# Reading the interface of a minibinder for methylmalonyl-CoA epimerase

The target, a bacterial methylmalonyl-CoA epimerase: MRLHHVGLVVKDVEKVARSLEDFLGLTYISGPTEDPIQRVRAIFLELGWGKGLSLELLEPTSEDSPVVKFQRRGGGIHHLCFEVEDIEGEIERLRERGVQLVKEPVPAVGFGGRRIAFLFPVKGFLVELVEKKAPGR

The starting design, an 80-residue minibinder: DKKEILKKAKEKLLEKSKGLSGDNKQVVALFYVVIAVGVIDKGIDEDEVDKMVDDLIELFKNSDPKEGAMEFLKIVSSKQ

This is the structural model for those sequences.
Amino acid sequence: MRLHHVGLVVKDVEKVARSLEDFLGLTYISGPTEDPIQRVRAIFLELGWGKGLSLELLEPTSEDSPVVKFQRRGGGIHHLCFEVEDIEGEIERLRERGVQLVKEPVPAVGFGGRRIAFLFPVKGFLVELVEKKAPGR
Amino acid sequence: DKKEILKKAKEKLLEKSKGLSGDNKQVVALFYVVIAVGVIDKGIDEDEVDKMVDDLIELFKNSDPKEGAMEFLKIVSSKQ
């Protein structure tokens, strides 16, 4: 399990991304990419230090998006994502420790169909797991 | 000026992070960008930024990168 990215819900992903590039010299990786399963639009930026850590900026694509209410409350830190070799095994390990599975593993468009899962630790923010390789691909 | 707030915060972070491991410096740099988004998107003020930088440095002095990341996000999320 390795740290992959932090996800932030913002008012306007393109505007924030441009400001980060201008103010801090961050490098664009991908997006805006719409994910119809997660109902979000995302931009990924890298920090320029060459170590694979990235920032995900998120906004909802529709009023039924799971992040609409959070955005309307001001947004902010939405999740911390870890890349894992065995998503089912890691979910079982975390559930044995009392971490709540919020959503079963589902394919993510932004990761080329690699599955993601969301868990809610006892301490009150979302953890995302992303599998290292898509099944059967 | 948002740009000036972030410049001062970066200078403080660089000075205070000299003793951290390379892995912890990278995670600290990521969370500095998280702070920067707060300034850009939410307009958090210079005093809040300064406090967050202090918290970030203190957490990563003796934490592994994963533990420090989780703990810092817990602190920031409690303020959201």

The site is largely hydrophobic. The target's strands supply L3, V6, L8, L55, L80 and F82, beside a helix bearing V16, L20, F23 and L24. Target loops add W49, I77 and F125, along with backbone groups available for hydrogen bonding. The binder meets this surface mainly through helices 2 and 4.

All structures and outcomes here come from computation, not measurement. Each round mutates the parent, meaning the best design so far, which is replaced only when a variant ranks higher. From here on, residues belong to the binder unless marked as the target's.

## Round 1: L30F/Y32E

What happens when L30F/Y32E adds one aromatic ring to helix 2 and replaces another with an acid?

Prediction: The variant ranks far lower than the parent. F30 keeps target V6 but trades target L47 for W49 and I77, and the binder shifts on the site. E32 still meets target L24, now offering a charge to a nonpolar neighbour. Either the bulk or the charge could be responsible.

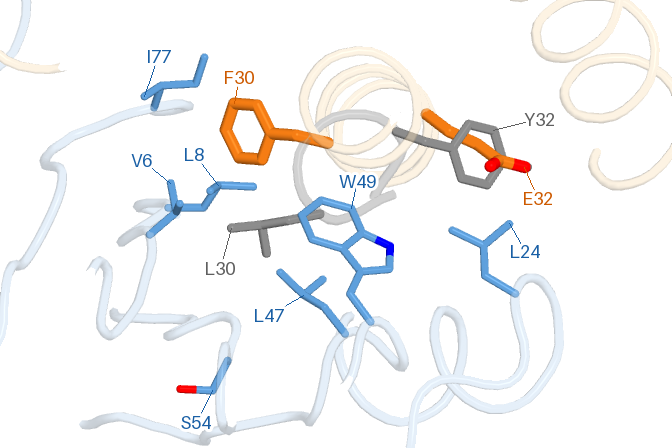
L30F/Y32E near target V6, L24, L47, W49 and I77, with old side chains gray, new ones orange and target residues blue. Throughout, dashed lines are the polar contacts of just the one model drawn; only those that persist from model to model count as bonds in the text.

## Round 2: Q26T/V33I

How does helix 2 respond to Q26T/V33I?

Prediction: This pair ranks lower. T26 settles against target L53, which Q26 only grazed, while I33 keeps target L26, L47 and L55 and adds W49. These gains do not explain the drop, though threonine's modest helix propensity may contribute.

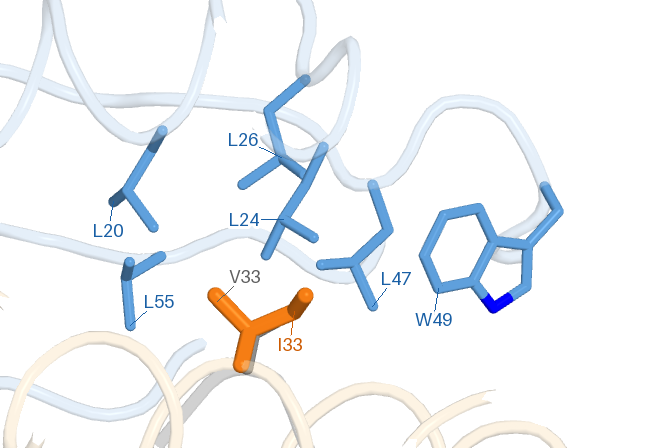
V33I among target L26, L47, W49 and L55.

## Round 3: Q26E/L30V

What comes of Q26E/L30V, which introduces an acid and shortens a hydrophobic side chain?

Prediction: The design ranks lower. E26 forms a salt bridge with target R2, and V30 retains target V6 and L47 while adding L53. Elsewhere, K42 and Q80 lose hydrogen bonds to the target backbone, and M70 leaves target F125. The local gains may come at the expense of the wider fit.

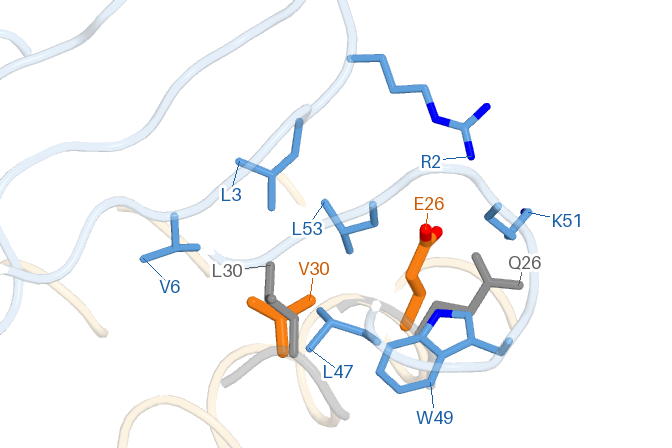
Q26E/L30V with target R2, V6, L47, K51 and L53.

## Round 4: L30Y/F31K

Does the middle of helix 2 suit the more polar pair L30Y/F31K?

Prediction: It ranks far lower. In the parent, L30 rests against target V6 and L47, and F31 brushes target L80. The variant cannot be placed reliably, so its contacts are unknown. A bulky phenol and a charged amine plausibly fit poorly against this nonpolar surface.

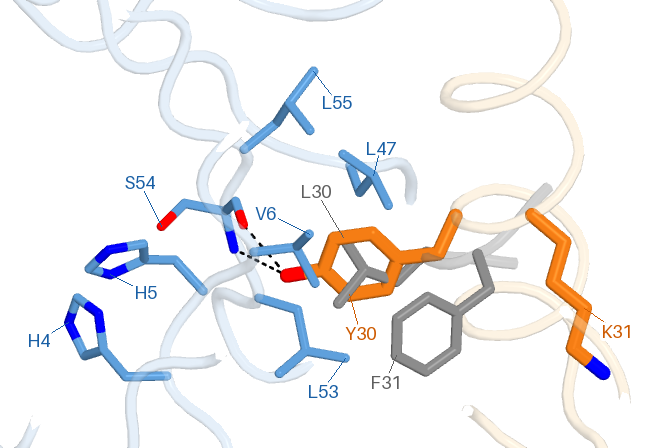
L30Y/F31K, shown with target V6, L47, L53 and L55.

## Round 5: V27M/V76F

What if V27M/V76F enlarges a valine on each of helices 2 and 4?

Prediction: The ranking is essentially unchanged, and the parent stays. M27 meets target L3 and F76 meets target I77, just as the valines did. L30 gains target L53, while K42 loses its hydrogen bond to target G75 and K66 leaves target F82. The extra bulk seems tolerated without being useful.

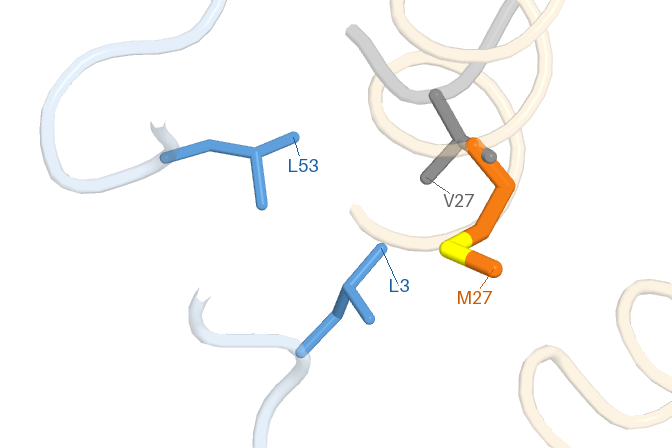
V27M beside target L3 and L53.

## Round 6: A29I/I40Y

How do the larger side chains of A29I/I40Y fare on helix 2?

Prediction: Together they rank far lower. I29 adds target L47 to the existing contact with target W49. I40 had nestled among target V16, S19, L20 and F23, but Y40 reaches only S19. Losing that hydrophobic fit is the likelier cause, although the mutations are not tested separately.

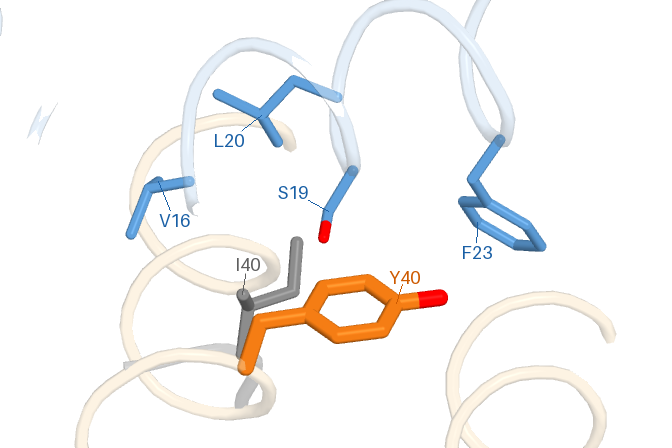
I40Y with target V16, S19, L20 and F23.

## Round 7: K66M/S77M

What does K66M/S77M do by placing methionines along helix 4?

Prediction: The result ranks lower than the parent. M66 keeps target M1 and F82 and adds L94, while M77 leans on target F125, which serine hardly reached. On helix 2, however, V27, L30 and V37 lose target L3, L47 and V16, respectively. Filling out one helix may unseat its neighbour.

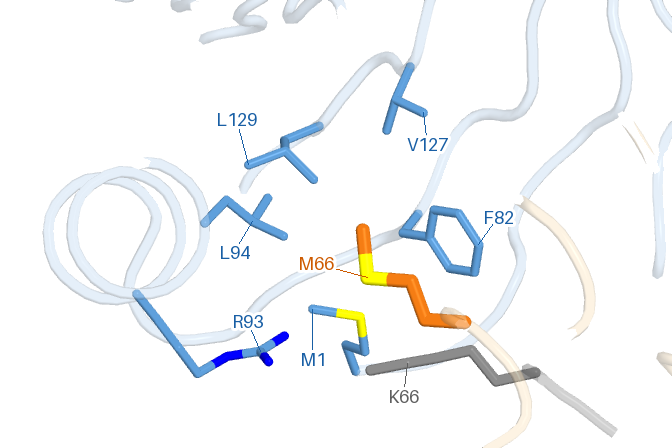
K66M near target M1, F82 and L94.

## Round 8: L6V/K7Q

What follows when L6V/K7Q trims a leucine and removes a charge in helix 1?

Prediction: This variant ranks higher and becomes the parent. L6 only skimmed target F23, whereas V6 sits against target F23 and L24. K7 had no lasting contact, but Q7 hydrogen-bonds to the backbone of target F23, a residue that K2 now also touches. Helix 1 appears to lie more snugly against the target helix, through either mutation or both.

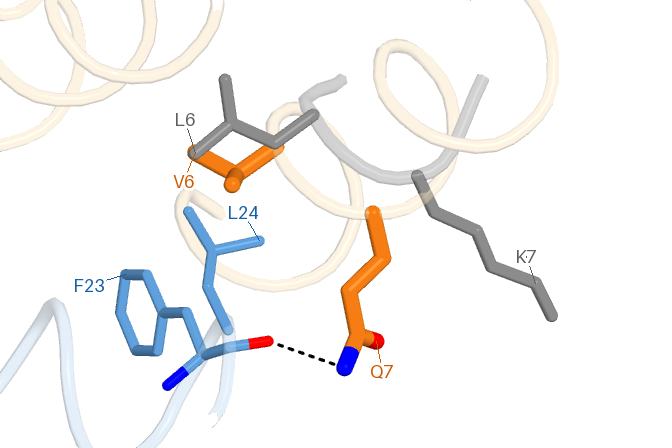
L6V/K7Q beside target F23 and L24.

## Round 9: Q7M/K66Q

Where does Q7M/K66Q, changing helices 1 and 4, leave the design?

Prediction: It ranks higher, so M7 and Q66 carry forward with V6. M7 gives up the hydrogen bond to target F23 and makes only glancing contact. Q66 keeps target F82 and adds both packing and a backbone hydrogen bond with target M1. A neutral amide may suit this partly nonpolar spot better than lysine, though M7 could also contribute.

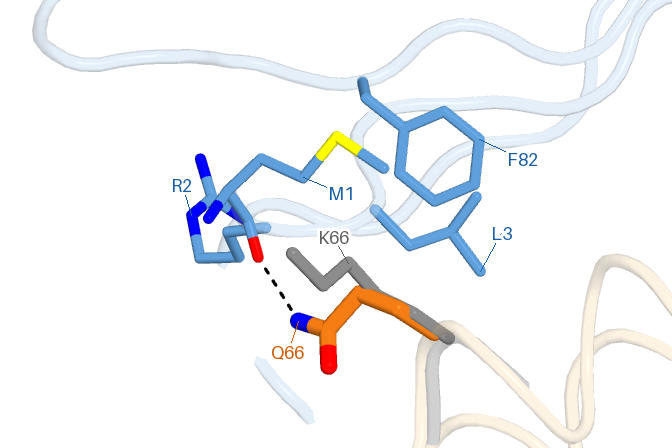
K66Q with target M1, R2, L3 and F82.

## Round 10: A29V/K42N

What is the effect of A29V/K42N, toward opposite ends of helix 2?

Prediction: The pair ranks lower. V29 touches target W49, as alanine did. N42 exchanges lysine's hydrogen bond to the backbone of target G75 for bonds to target K11 and the G74 backbone. The contacts offer no clear explanation, but both branched replacements at position 29 have accompanied a drop, so alanine may suit this helix better.

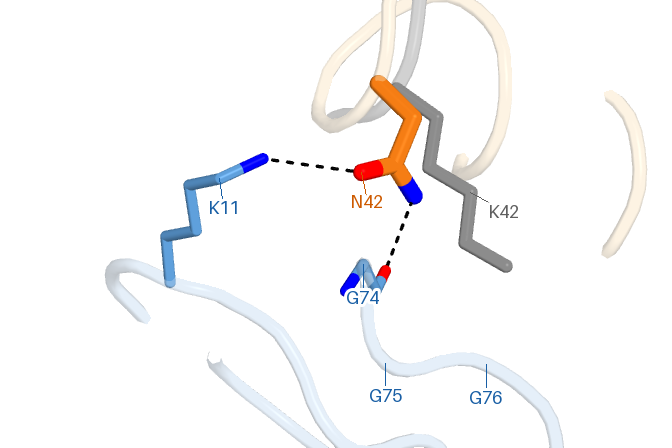
K42N near target K11, G74 and G75.

## Round 11: Q26R/Q80G

How does the design take Q26R/Q80G, with a positive charge on helix 2 and no side chain at the C-terminus?

Prediction: It ranks lower than the parent. R26 hydrogen-bonds to the backbone of target K51 but brings its charge near target R2. G80 abandons glutamine's contacts with target F70, G76 and I77, and both M70 and V76 lose packing. Repulsion and a looser helix 4 are both plausible costs.

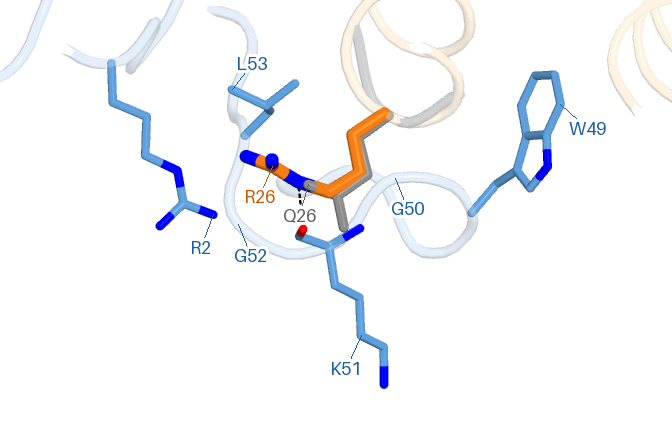
Q26R with target R2, G50, K51 and L53.

## Round 12: K3L/S77T

Does added nonpolar character from K3L/S77T suit helices 1 and 4?

Prediction: This combination ranks far lower. L3 still touches target F23 but cannot make lysine's salt bridge with target D22. Position 77 moves from target G124 to F125, and Q80 loses target G76. The missing salt bridge is a reasonable suspect, though T77 may share the blame.

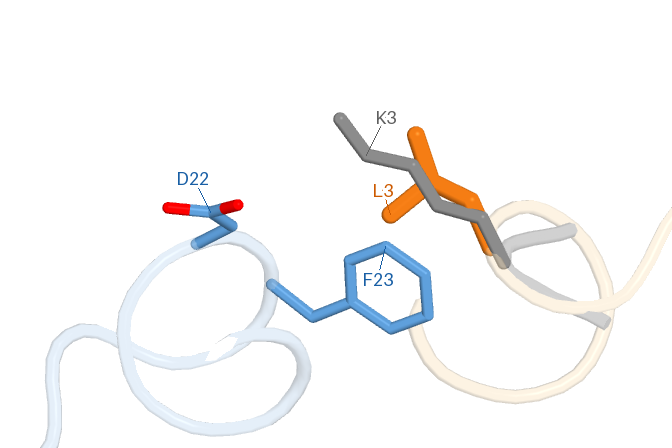
K3L beside target D22 and F23.

## Round 13: K74E/S77V

What happens when K74E/S77V reverses a charge and removes a hydroxyl on helix 4?

Prediction: The variant ranks about level with the parent and is not kept. Position 74 trades target V122 for K123 and F125. V77 retains serine's contact with target G124 and adds target I77 and F125. Touching more of the target does not necessarily strengthen predicted binding.

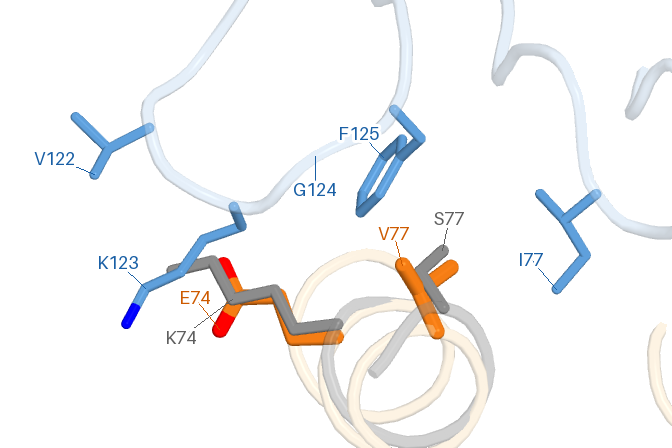
K74E/S77V near target I77, V122, K123, G124 and F125.

## Round 14: K25D/V27G

How does K25D/V27G play out near the start of helix 2?

Prediction: The design ranks far lower. K25 had no persistent partner, but D25 meets target W49, while A29 loses that contact. G27 has no side chain to cover target L3, and V34 leaves target L8. Glycine may cost both hydrophobic packing and helix stability, though the aspartate's part is unresolved.

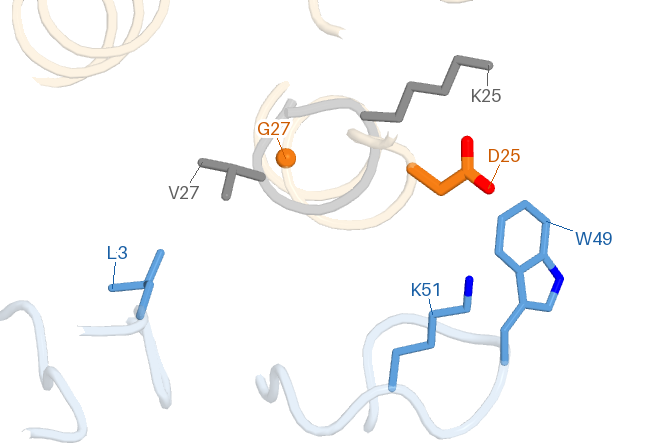
K25D/V27G with target L3, W49 and K51.

## Round 15: Y32W/K74R

What about Y32W/K74R, which keeps one position aromatic and the other positive?

Prediction: These substitutions rank far lower. W32 keeps target L24 and adds W49, R74 moves from target V122 to F125, and M70 trades target V127 for K123. Such modest rearrangements do not account for so large a fall.

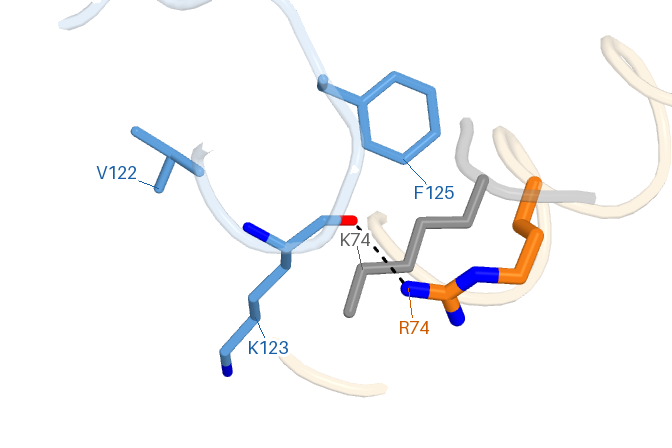
K74R near target V122, K123 and F125.

## Round 16: Q26W/Q80H

How do rings compare with glutamines in Q26W/Q80H?

Prediction: The ring-bearing variant ranks far lower. W26 lies against target L3, K51 and L53, where glutamine made only light contact. H80 merely brushes target R73 and G75, giving up target F70, G76 and I77. K42 and Q66 also lose hydrogen bonds to the target backbone, suggesting a disturbance well beyond the mutated positions.

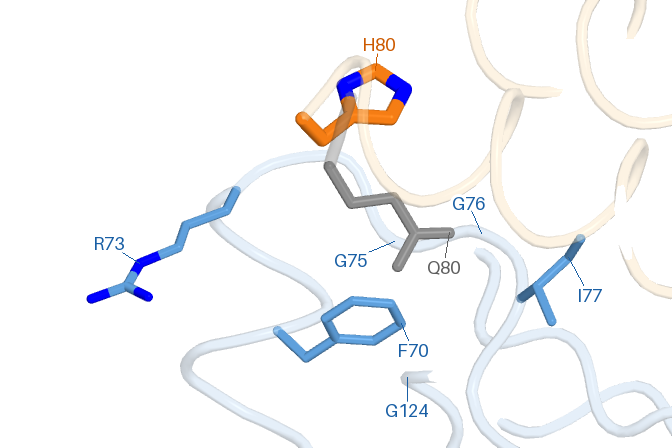
Q80H with target F70, R73, G75, G76 and I77.

## Round 17: V27E/V34A

What results when V27E/V34A replaces two valines in helix 2?

Prediction: The outcome is a lower rank. E27 still touches target L3 but puts a charge beside it. A34 keeps target L8 and I77 yet no longer reaches target V6. Both mutations plausibly weaken the hydrophobic match to the target's strands.

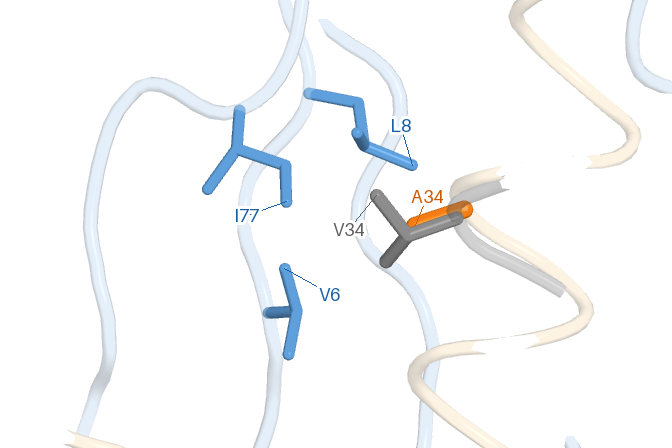
V34A among target V6, L8 and I77.

## Round 18: K2P/L73A

What does K2P/L73A bring, with proline near the N-terminus and a smaller side chain on helix 4?

Prediction: The design ranks higher and takes over as parent. P2 rests on target F23, which lysine scarcely touched, and proline is often tolerated at the start of a helix. A73 keeps target L80 and F125 but releases target I77.

Elsewhere, D23 gains a salt bridge with target R2, K42 moves its hydrogen bond from target G75 to G74, and Q80 loses its bond to target I77. The smaller residue may let the binder settle differently, but neither mutation can be credited alone.

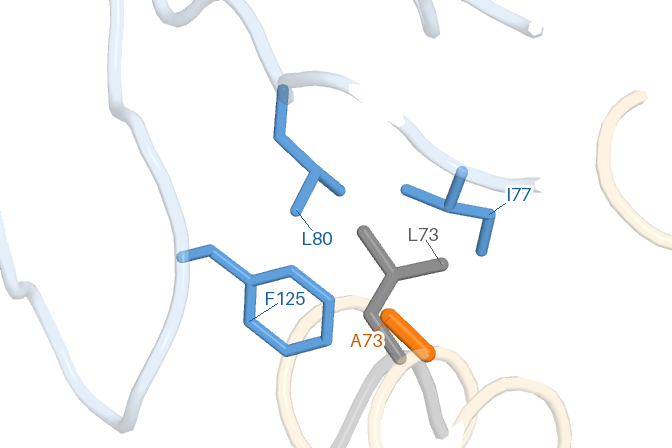
L73A with target I77, L80 and F125.

## Round 19: D41S/S77V

How does this parent respond to D41S/S77V, on helices 2 and 4?

Prediction: The rank hardly moves, so the parent is retained. S41 loses aspartate's backbone hydrogen bond to target K11 and only grazes target V10 and V16. V77 keeps target F125 and adds I77 and G124, while Q80 regains its bond to target I77. Gains and losses may cancel, or neither may matter much.

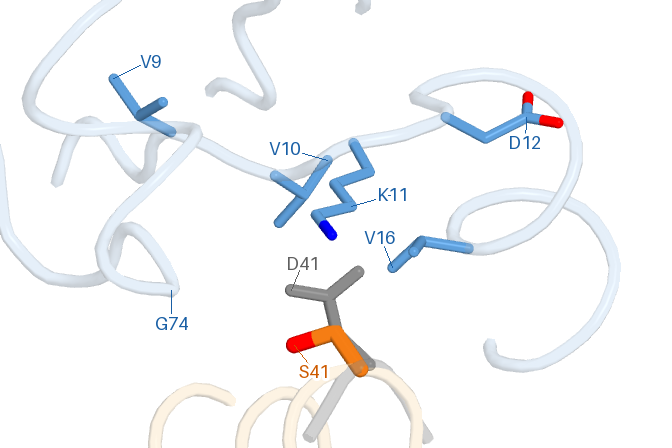
D41S near target V10, K11 and V16.

## The best design

The design from round 18 is the overall best: DPKEIVMKAKEKLLEKSKGLSGDNKQVVALFYVVIAVGVIDKGIDEDEVDKMVDDLIELFKNSDPQEGAMEFAKIVSSKQ

It carries K2P/L6V/K7M/K66Q/L73A and ranks far higher than the start, with a confidently predicted interface.

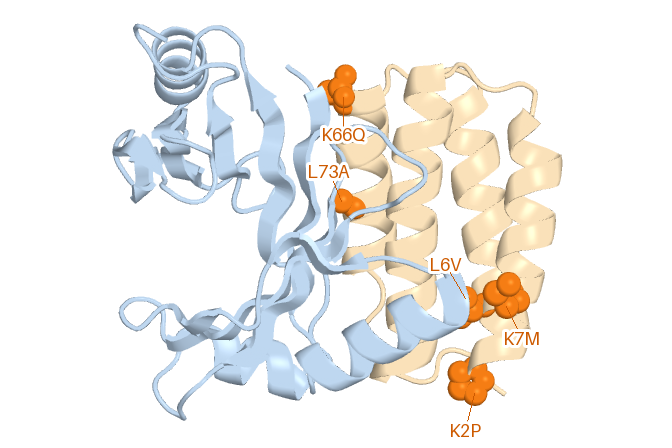
The whole final complex, with the target pale blue, the binder pale orange and side chains that differ from the start as orange spheres.

## What this target wants from a binder

The predictions favor a helix 2 face of small to medium hydrophobic side chains. V27, L30, V33, V34 and V37 cover the target's strands and nearby nonpolar residues, A29 meets target W49, and Y32 and I40 fit against the target helix. D41 and K42 add hydrogen bonds to loop backbones. No variant altering this helix ranks higher, although those containing M27 or S41 hold level.

Around that core, the favored design places compact P2 and V6 against target F23, with positive K3 beside target D22. Helix 4 offers neutral, polar Q66 to the backbone at the target's N-terminus, hydrophobic M70 to target F82, and small A73 to target L80 and F125.

Because the mutations come in pairs, the cautions are inferences. The predictions disfavor aromatic replacements at 30 and 40, branching at 29, glycine or an acid at 27, and shrinking V34. They also favor leaving K3, Q26, Y32 and Q80 alone. Above all, they favor preserving the fit of the whole interface over adding contacts at any one position.